# Sequence changes in a minibinder for an FeS cluster biogenesis protein

The target is an FeS cluster biogenesis domain-containing protein from Bacillaceae.

Target sequence: MEIHFTEQAKNEMLKHFESSTSYMCFYYELGGCCTPLDGVIRLKTMSSIPDSHLKISTNGIPVYTDSANLRFLEENLTIDHQPNGFVVKSKNQIYGYSLRLEKE

Starting minibinder: GSFRERMIRSFREFVREDLPARGYPEEKRQQLLFMLDDVEDSEYSDKAVMRSISNVMNQLPGFREFMRNFLQ

Here is the predicted structure of the unmutated complex.
Amino acid sequence: MEIHFTEQAKNEMLKHFESSTSYMCFYYELGGCCTPLDGVIRLKTMSSIPDSHLKISTNGIPVYTDSANLRFLEENLTIDHQPNGFVVKSKNQIYGYSLRLEKE
Amino acid sequence: GSFRERMIRSFREFVREDLPARGYPEEKRQQLLFMLDDVEDSEYSDKAVMRSISNVMNQLPGFREFMRNFLQ
């Protein structure tokens, strides 16, 4: 899996790191309300990298994940930022819209 | 109209009418309307538009029931 950050997304993420040491984590969580295959993208900032997390290839900012359920996502993702929040998408679909960086 | 136009119109109605009746916040409803505008104007196929809407809205209250009725 490779994640490409747009310049808008990089700039927004850097704002979140200036006040504290933070690590960017990316998750695909299954087990939402109603179907086992409908997942939700979560973007989190953490003060330390959790155990068993691996680094995702990106064009700059390091991103970590537990790799759970990532086989259900496309190989190349783009993370963009709009006034209403982050967007996670591929060439073929939007995975998440108006996402916040959840502080842990 | 086309299936795409009917689909987008139906989801706008859900966001504008069903979600407020359930108390869903106006700011979040507006974000969903922006997403619907973006996918309507996109070069995505109709299938990809439906997948995108489902990915974003699948956790909303009443969405699953709305989808069941829409697909009838």
């Amino acid at each position: 899996m490779e994640i490409h950050f747009t310049e808008q997304a990089k700039n927004e993420m850097l704002k979140h790191f200036e006040s504290s040491t933070s690590y960017m984590c990316f998750y695909y969580e299954l087990g939402g309300c109603c179907t086992p295959l409908d997942g939700v993208i979560r973007l989190k900032t953490m003060s330390s990298i959790p155990d068993s997390h691996l680094k995702i290839s990106t064009n700059g900012i390091p991103v970590y994940t537990d790799s759970a359920n990532l086989r259900f996502l496309e190989e190349n993702l783009t993370i963009d930022h709009q006034p209403n929040g982050f967007v996670v998408k591929s060439k073929n679909q939007i995975y998440g819209y108006s996402l916040r960086l959840e502080k842990e | 109209g086309s299936f795409r136009e009917r689909m987008i119109r139906s989801f706008r109605e859900f966001v504008r009418e069903d979600l407020p009746a359930r108390g869903y916040p106006e700011e979040k409803r507006q974000q969903l309307l922006f997403m619907l505008d973006d996918v309507e104007d996109s070069e995505y196929s109709d299938k990809a538009v439906m997948r995108s809407i489902s990915n974003v809205m699948n956790q909303l209250p009443g969405f699953r029931e709305f989808m069941r009725n829409f697909l009838q």

Every structure described here, and every gain, loss or tie in binding, is a computed estimate rather than a measurement.

1. A48V, in the binder's third helix, makes the modelled interaction much weaker than that of the starting design, our first reference. The alanine only grazes target N92 and Q93, and with valine the binder has no reliable placement on the target. One reading is that this spot has little room for a branched side chain, however light the original contact looks. The change is dropped.

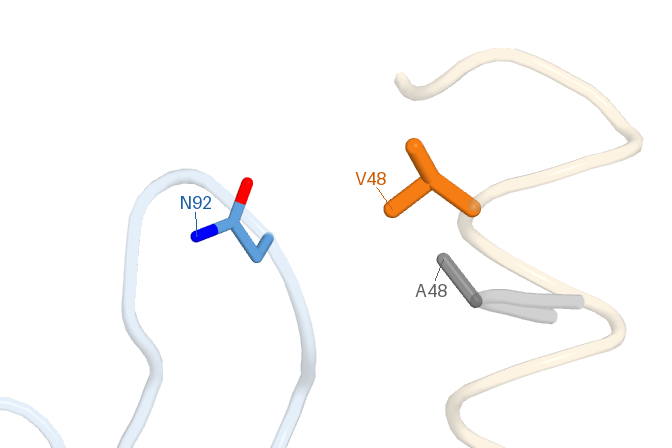
A48V beside target N92, with the old side chain in gray, the new one in orange and the target in blue. Dashes in these pictures mark polar contacts in a single prediction; the discussion ignores those that don't recur across predictions.

2. N58P, in the loop after the third helix, gives a far poorer predicted binder. The asparagine rests against target D38, whereas the proline variant has no convincing bound structure. Proline restricts the backbone and lacks an amide hydrogen to donate, either of which could upset this loop. N58 stays.

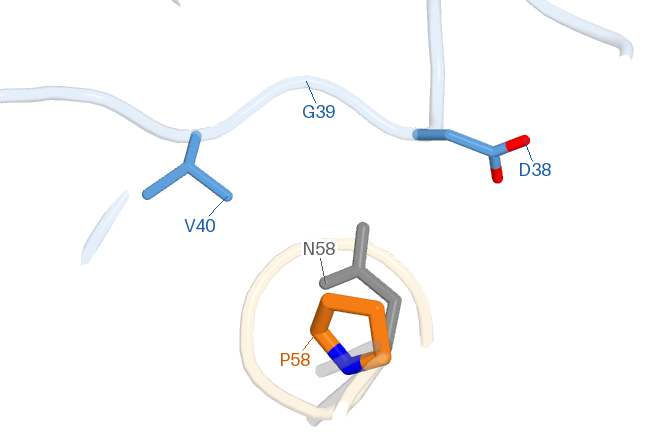
N58P with target residues D38, G39 and V40.

3. With S52N, in the third helix, the modelled interaction gets much weaker, so the reference is unchanged. The serine lies against target I94 and hydrogen-bonds to its backbone, tying the helix to a target strand. Asparagine can form hydrogen bonds too, but it may be too long for such a close approach. That remains an inference, because the variant's position on the target is uncertain.

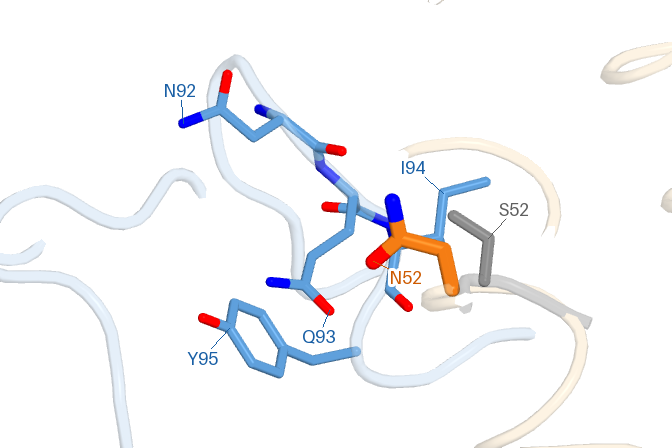
The S52N variant laid onto the reference pose, near target N92, Q93, I94 and Y95.

4. S52D is a much poorer predicted binder and is set aside. Where serine bonds to the backbone of target I94, aspartate yields no dependable arrangement of the complex. It is larger, carries a negative charge and normally cannot donate a side-chain hydrogen bond, so it is plausibly a poor substitute for a small hydroxyl tucked against a strand.

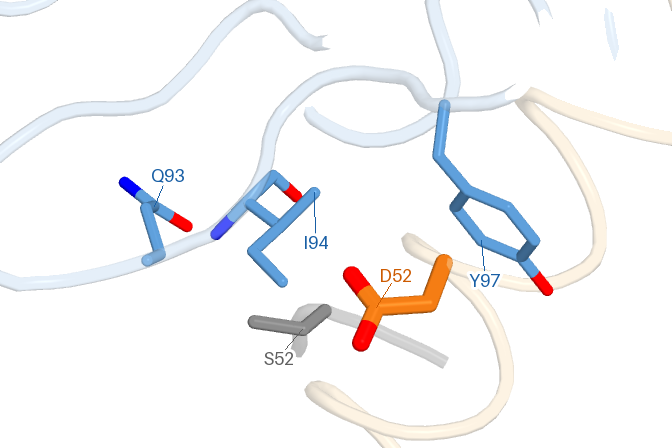
S52D with target residues Q93, I94 and Y97.

5. Q31D, in the second helix, strengthens the modelled interaction, and this variant becomes the reference. Glutamine touches target S98, while aspartate touches both S98 and N84. Meanwhile, binder F34 gives up its own contact with N84. The new side chain may fit this polar patch more neatly than the flexible glutamine, although no new salt bridge appears to suggest a role for its charge.

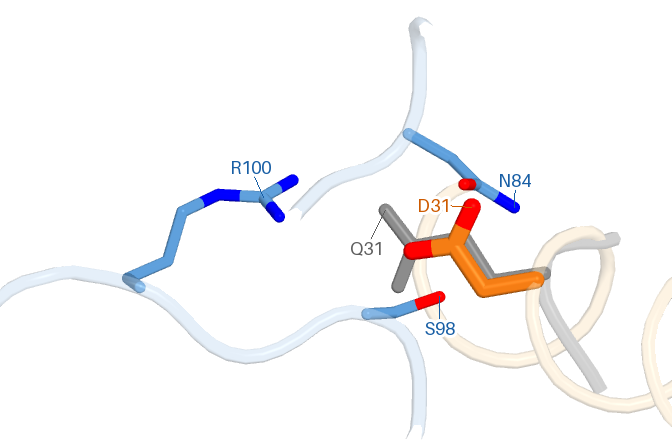
Q31D alongside target N84, S98 and R100.

6. N58Y leaves the modelled interaction about where it was. In the current reference, the asparagine hydrogen-bonds to the backbone of target L37. Tyrosine instead leans on L37 and D38, in a helical part of the target. The ring's packing may roughly repay the lost hydrogen bond, but with no clear gain the reference keeps N58.

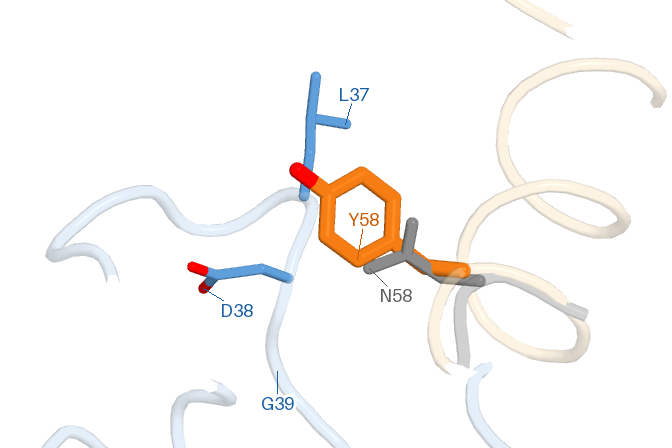
N58Y near target L37, D38 and G39.

7. Y44F, in the loop before the third helix, produces a better predicted binder and is carried forward. Removing the hydroxyl costs a hydrogen bond to the backbone of target S90, yet the ring still lies across target N92, Q93 and I94. Elsewhere, binder N58 gains contact with target G32, a backbone-to-backbone hydrogen bond with C33 and a hydrogen bond to the backbone of G39. The ring seems to be the useful part of residue 44, and losing the hydroxyl may let the binder settle differently.

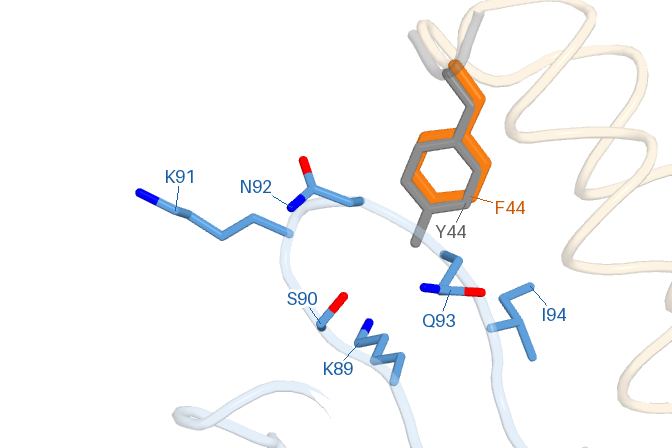
Y44F beside the target stretch from K89 to I94.

8. S52F weakens the modelled interaction sharply, and the serine is retained. With a bulky ring replacing the hydroxyl that bonds to the backbone of target I94, the binder cannot be placed with any certainty. Amide, acidic and aromatic replacements all fare badly here. Each is bigger than serine, which suggests that space against the strand is tight.

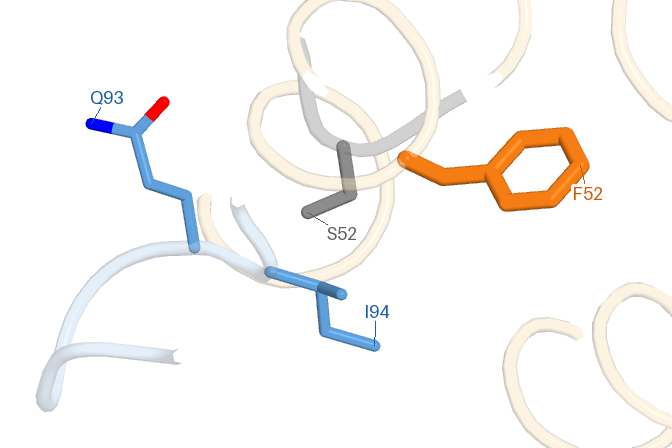
The S52F variant overlaid on the reference pose, with target Q93 and I94.

9. N58T makes for a far poorer predicted binder and is not kept. The reference asparagine touches target G32 and D38 and has hydrogen bonds with the backbones of C33 and G39. Threonine still meets G32 and bonds to the C33 backbone, but lets go of D38 and G39. Binder N55 also loses its hydrogen bonds to target Q93 and I94. New contacts, from binder D31 to target N84 and from binder S54 to target D38, apparently cannot make up for this.

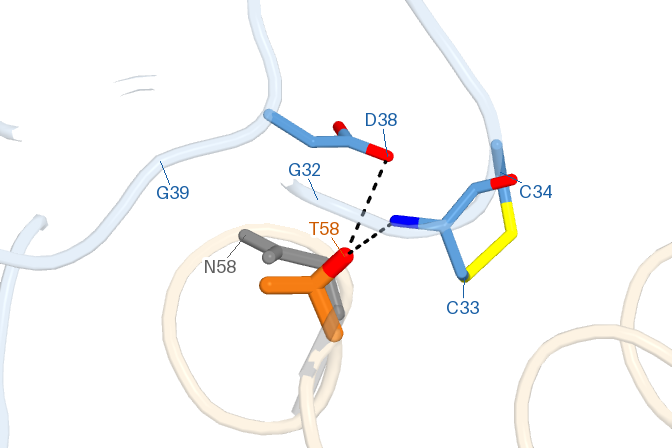
N58T among target G32, C33, C34, D38 and G39.

10. With N58V, the modelled interaction becomes much weaker, leaving the reference as it is. Valine keeps only the contact with target D38, losing those with G32, C33 and G39, and binder F63 comes away from target C33. Valine has no polar side-chain group to offer the target backbone. Like threonine, it also branches close to the main chain, which may not suit the shape of this loop.

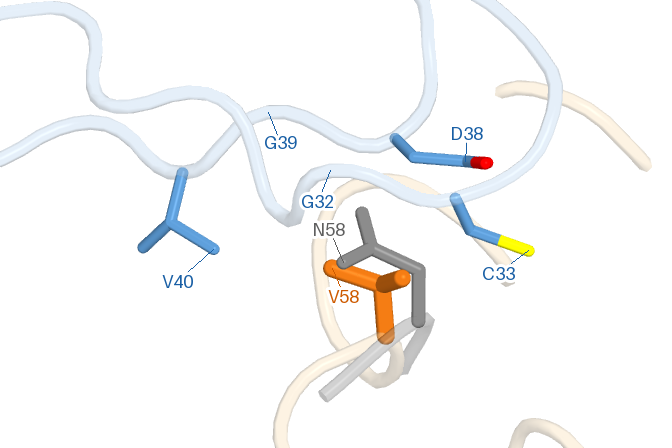
N58V with target G32, C33, D38, G39 and V40.

11. N58G is a poorer predicted binder, though the drop is smaller than with threonine or valine. Glycine merely brushes target G32 and C33, without the hydrogen bonds that N58 makes. Binder R64 picks up a bond to the backbone of target C33, which may soften the loss, as may glycine's freedom to adopt many backbone shapes. The asparagine remains.

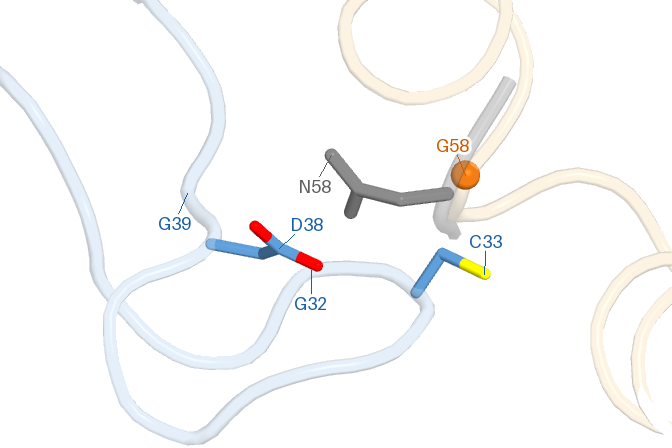
N58G near target G32, C33, D38 and G39.

12. V56N, in the third helix, greatly weakens the modelled interaction and is discarded. Valine sits against target G96 and Y97. Asparagine keeps the G96 contact but trades packing on Y97 for a hydrogen bond to its backbone, while binder N58 loses its links to target G32, C33 and G39. A nonpolar surface next to Y97 appears to be worth more than the new bond, perhaps partly because it helps position the following loop.

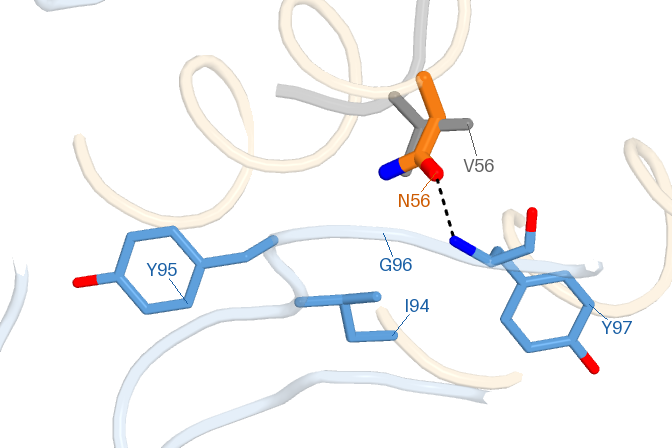
V56N beside target I94, Y95, G96 and Y97.

13. N58Q yields a much poorer predicted binder, so the reference stands. Glutamine keeps the amide group, touches target G32, C33 and D38, and hydrogen-bonds to the backbones of C33 and G39. That is close to what asparagine does, except that the C33 bond is no longer between the two main chains. The contacts do not explain a drop this large.

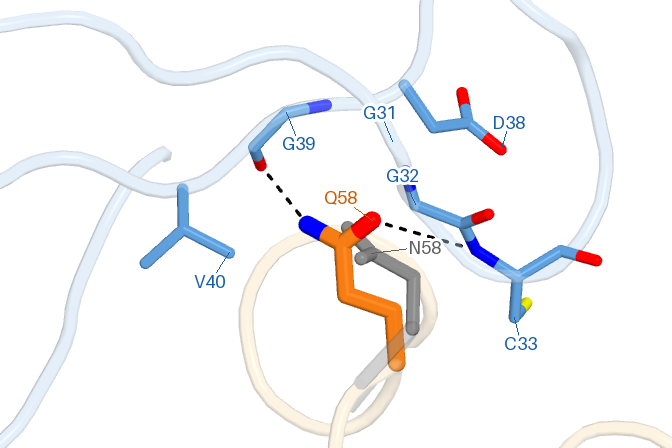
N58Q with target G31 to C33 and D38 to V40.

14. A48G makes the modelled interaction much stronger and gives us a new reference. Glycine, like alanine, only skims target N92 and Q93, so the differences lie elsewhere. Binder F44 now reaches target K91, D31 meets target N84, and N58 bonds to the backbone of target L37. In exchange, N58 leaves target G32 and C33, and binder F63 also parts from C33. Together with the valine result, this suggests that less bulk at position 48 lets the helix seat better, although the local contacts alone do not show it.

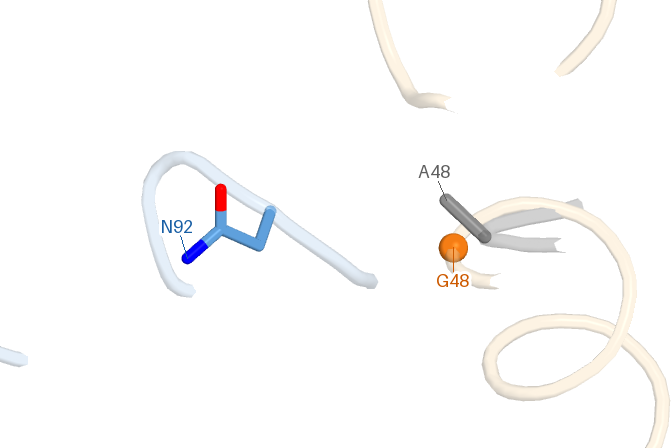
A48G next to target N92.

15. F34D, in the second helix, has no appreciable effect on the modelled interaction. Phenylalanine and aspartate both contact target Y97, with no contacts gained or lost elsewhere. Since a small charged group can stand in for a large aromatic one, this contact probably depends little on the ring. The reference keeps F34.

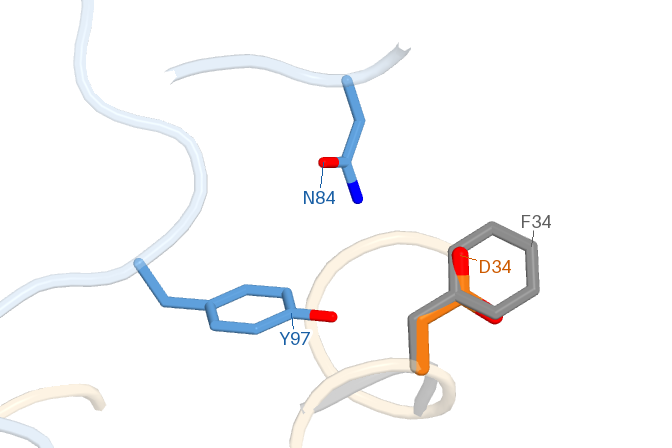
F34D with target N84 and Y97.

16. D31N is about as good a predicted binder as the reference and is not adopted. Asparagine preserves the contacts with target N84 and S98 and adds a hydrogen bond to N84. The negative charge therefore looks dispensable, and the extra bond may simply replace one that these polar groups would otherwise make with water.

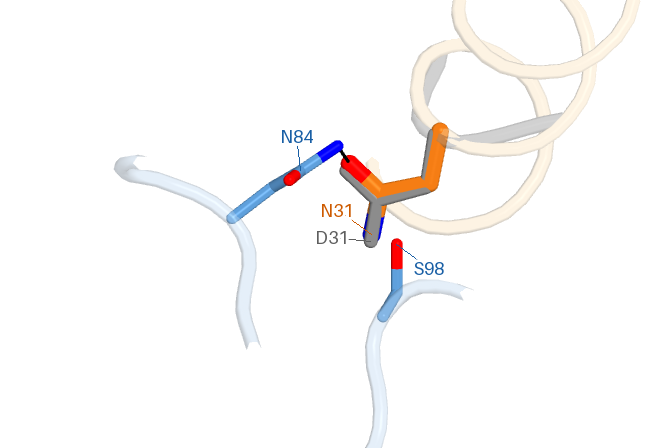
D31N alongside target N84 and S98.

17. With D31H, the modelled interaction is essentially unchanged, and D31 stays. Histidine touches target N84 and S98 just as aspartate does, while binder N58 loses its hydrogen bond to the backbone of target L37 at no evident cost. Position 31 seems to accept polar side chains of quite different shape and charge.

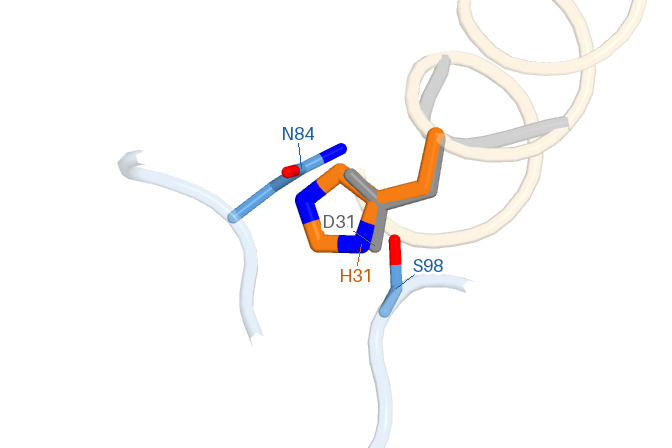
D31H alongside target N84 and S98.

The best design overall is variant 14, which combines Q31D, Y44F and A48G. It is a far better predicted binder than the start, and its interface is modelled with confidence.

Final sequence: GSFRERMIRSFREFVREDLPARGYPEEKRQDLLFMLDDVEDSEFSDKGVMRSISNVMNQLPGFREFMRNFLQ

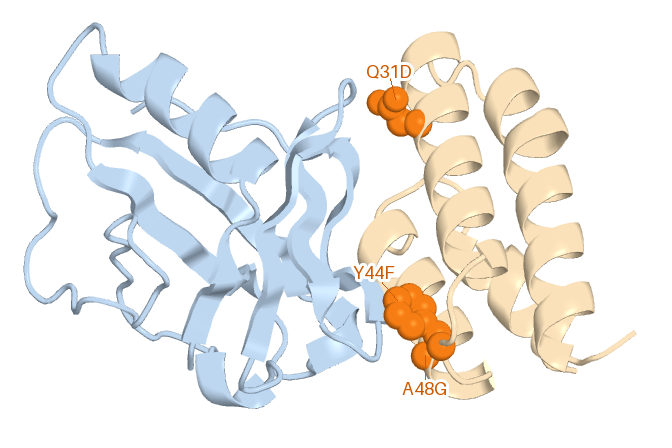
The whole final complex, with the target in pale blue, the binder in pale orange and the side chains that differ from the start as orange spheres.

What does this target want from a binder? The predictions favor a helix laid closely along target Q93 to Y97. Binder S52 and N55 hydrogen-bond to the I94 backbone, N55 also engages Q93 and Y95, and binder R51 rests on Q93. Small residues do best at the apparent tight spots: glycine at 48 and serine at 52. Beside them, phenylalanine is preferred to tyrosine at 44, where the ring covers target K91 to I94. Target Y97 is met by binder F34, M35 and V56 and by a hydrogen bond from binder D38, with nonpolar valine strongly favored over asparagine at 56.

Past that helix, binder N58 bonds to the backbone of target L37, Q59 touches target V40, and R64 forms a salt bridge with target D38. The predictions favor keeping asparagine at 58, where only tyrosine matches it, and that in an earlier reference. There is more freedom at 31, where aspartate, asparagine and histidine perform alike, and at 34, which accepts aspartate. Binder positions 35, 38, 51, 55, 59 and 64 are never varied, so their preferences are unknown.

The changes to avoid, as modelled, are extra bulk at 48 or 52, a polar amide at 56, and proline, threonine, valine, glutamine or glycine at 58. An added hydrogen bond is no guarantee of a gain: on this surface, the predictions appear to favor a close fit above all.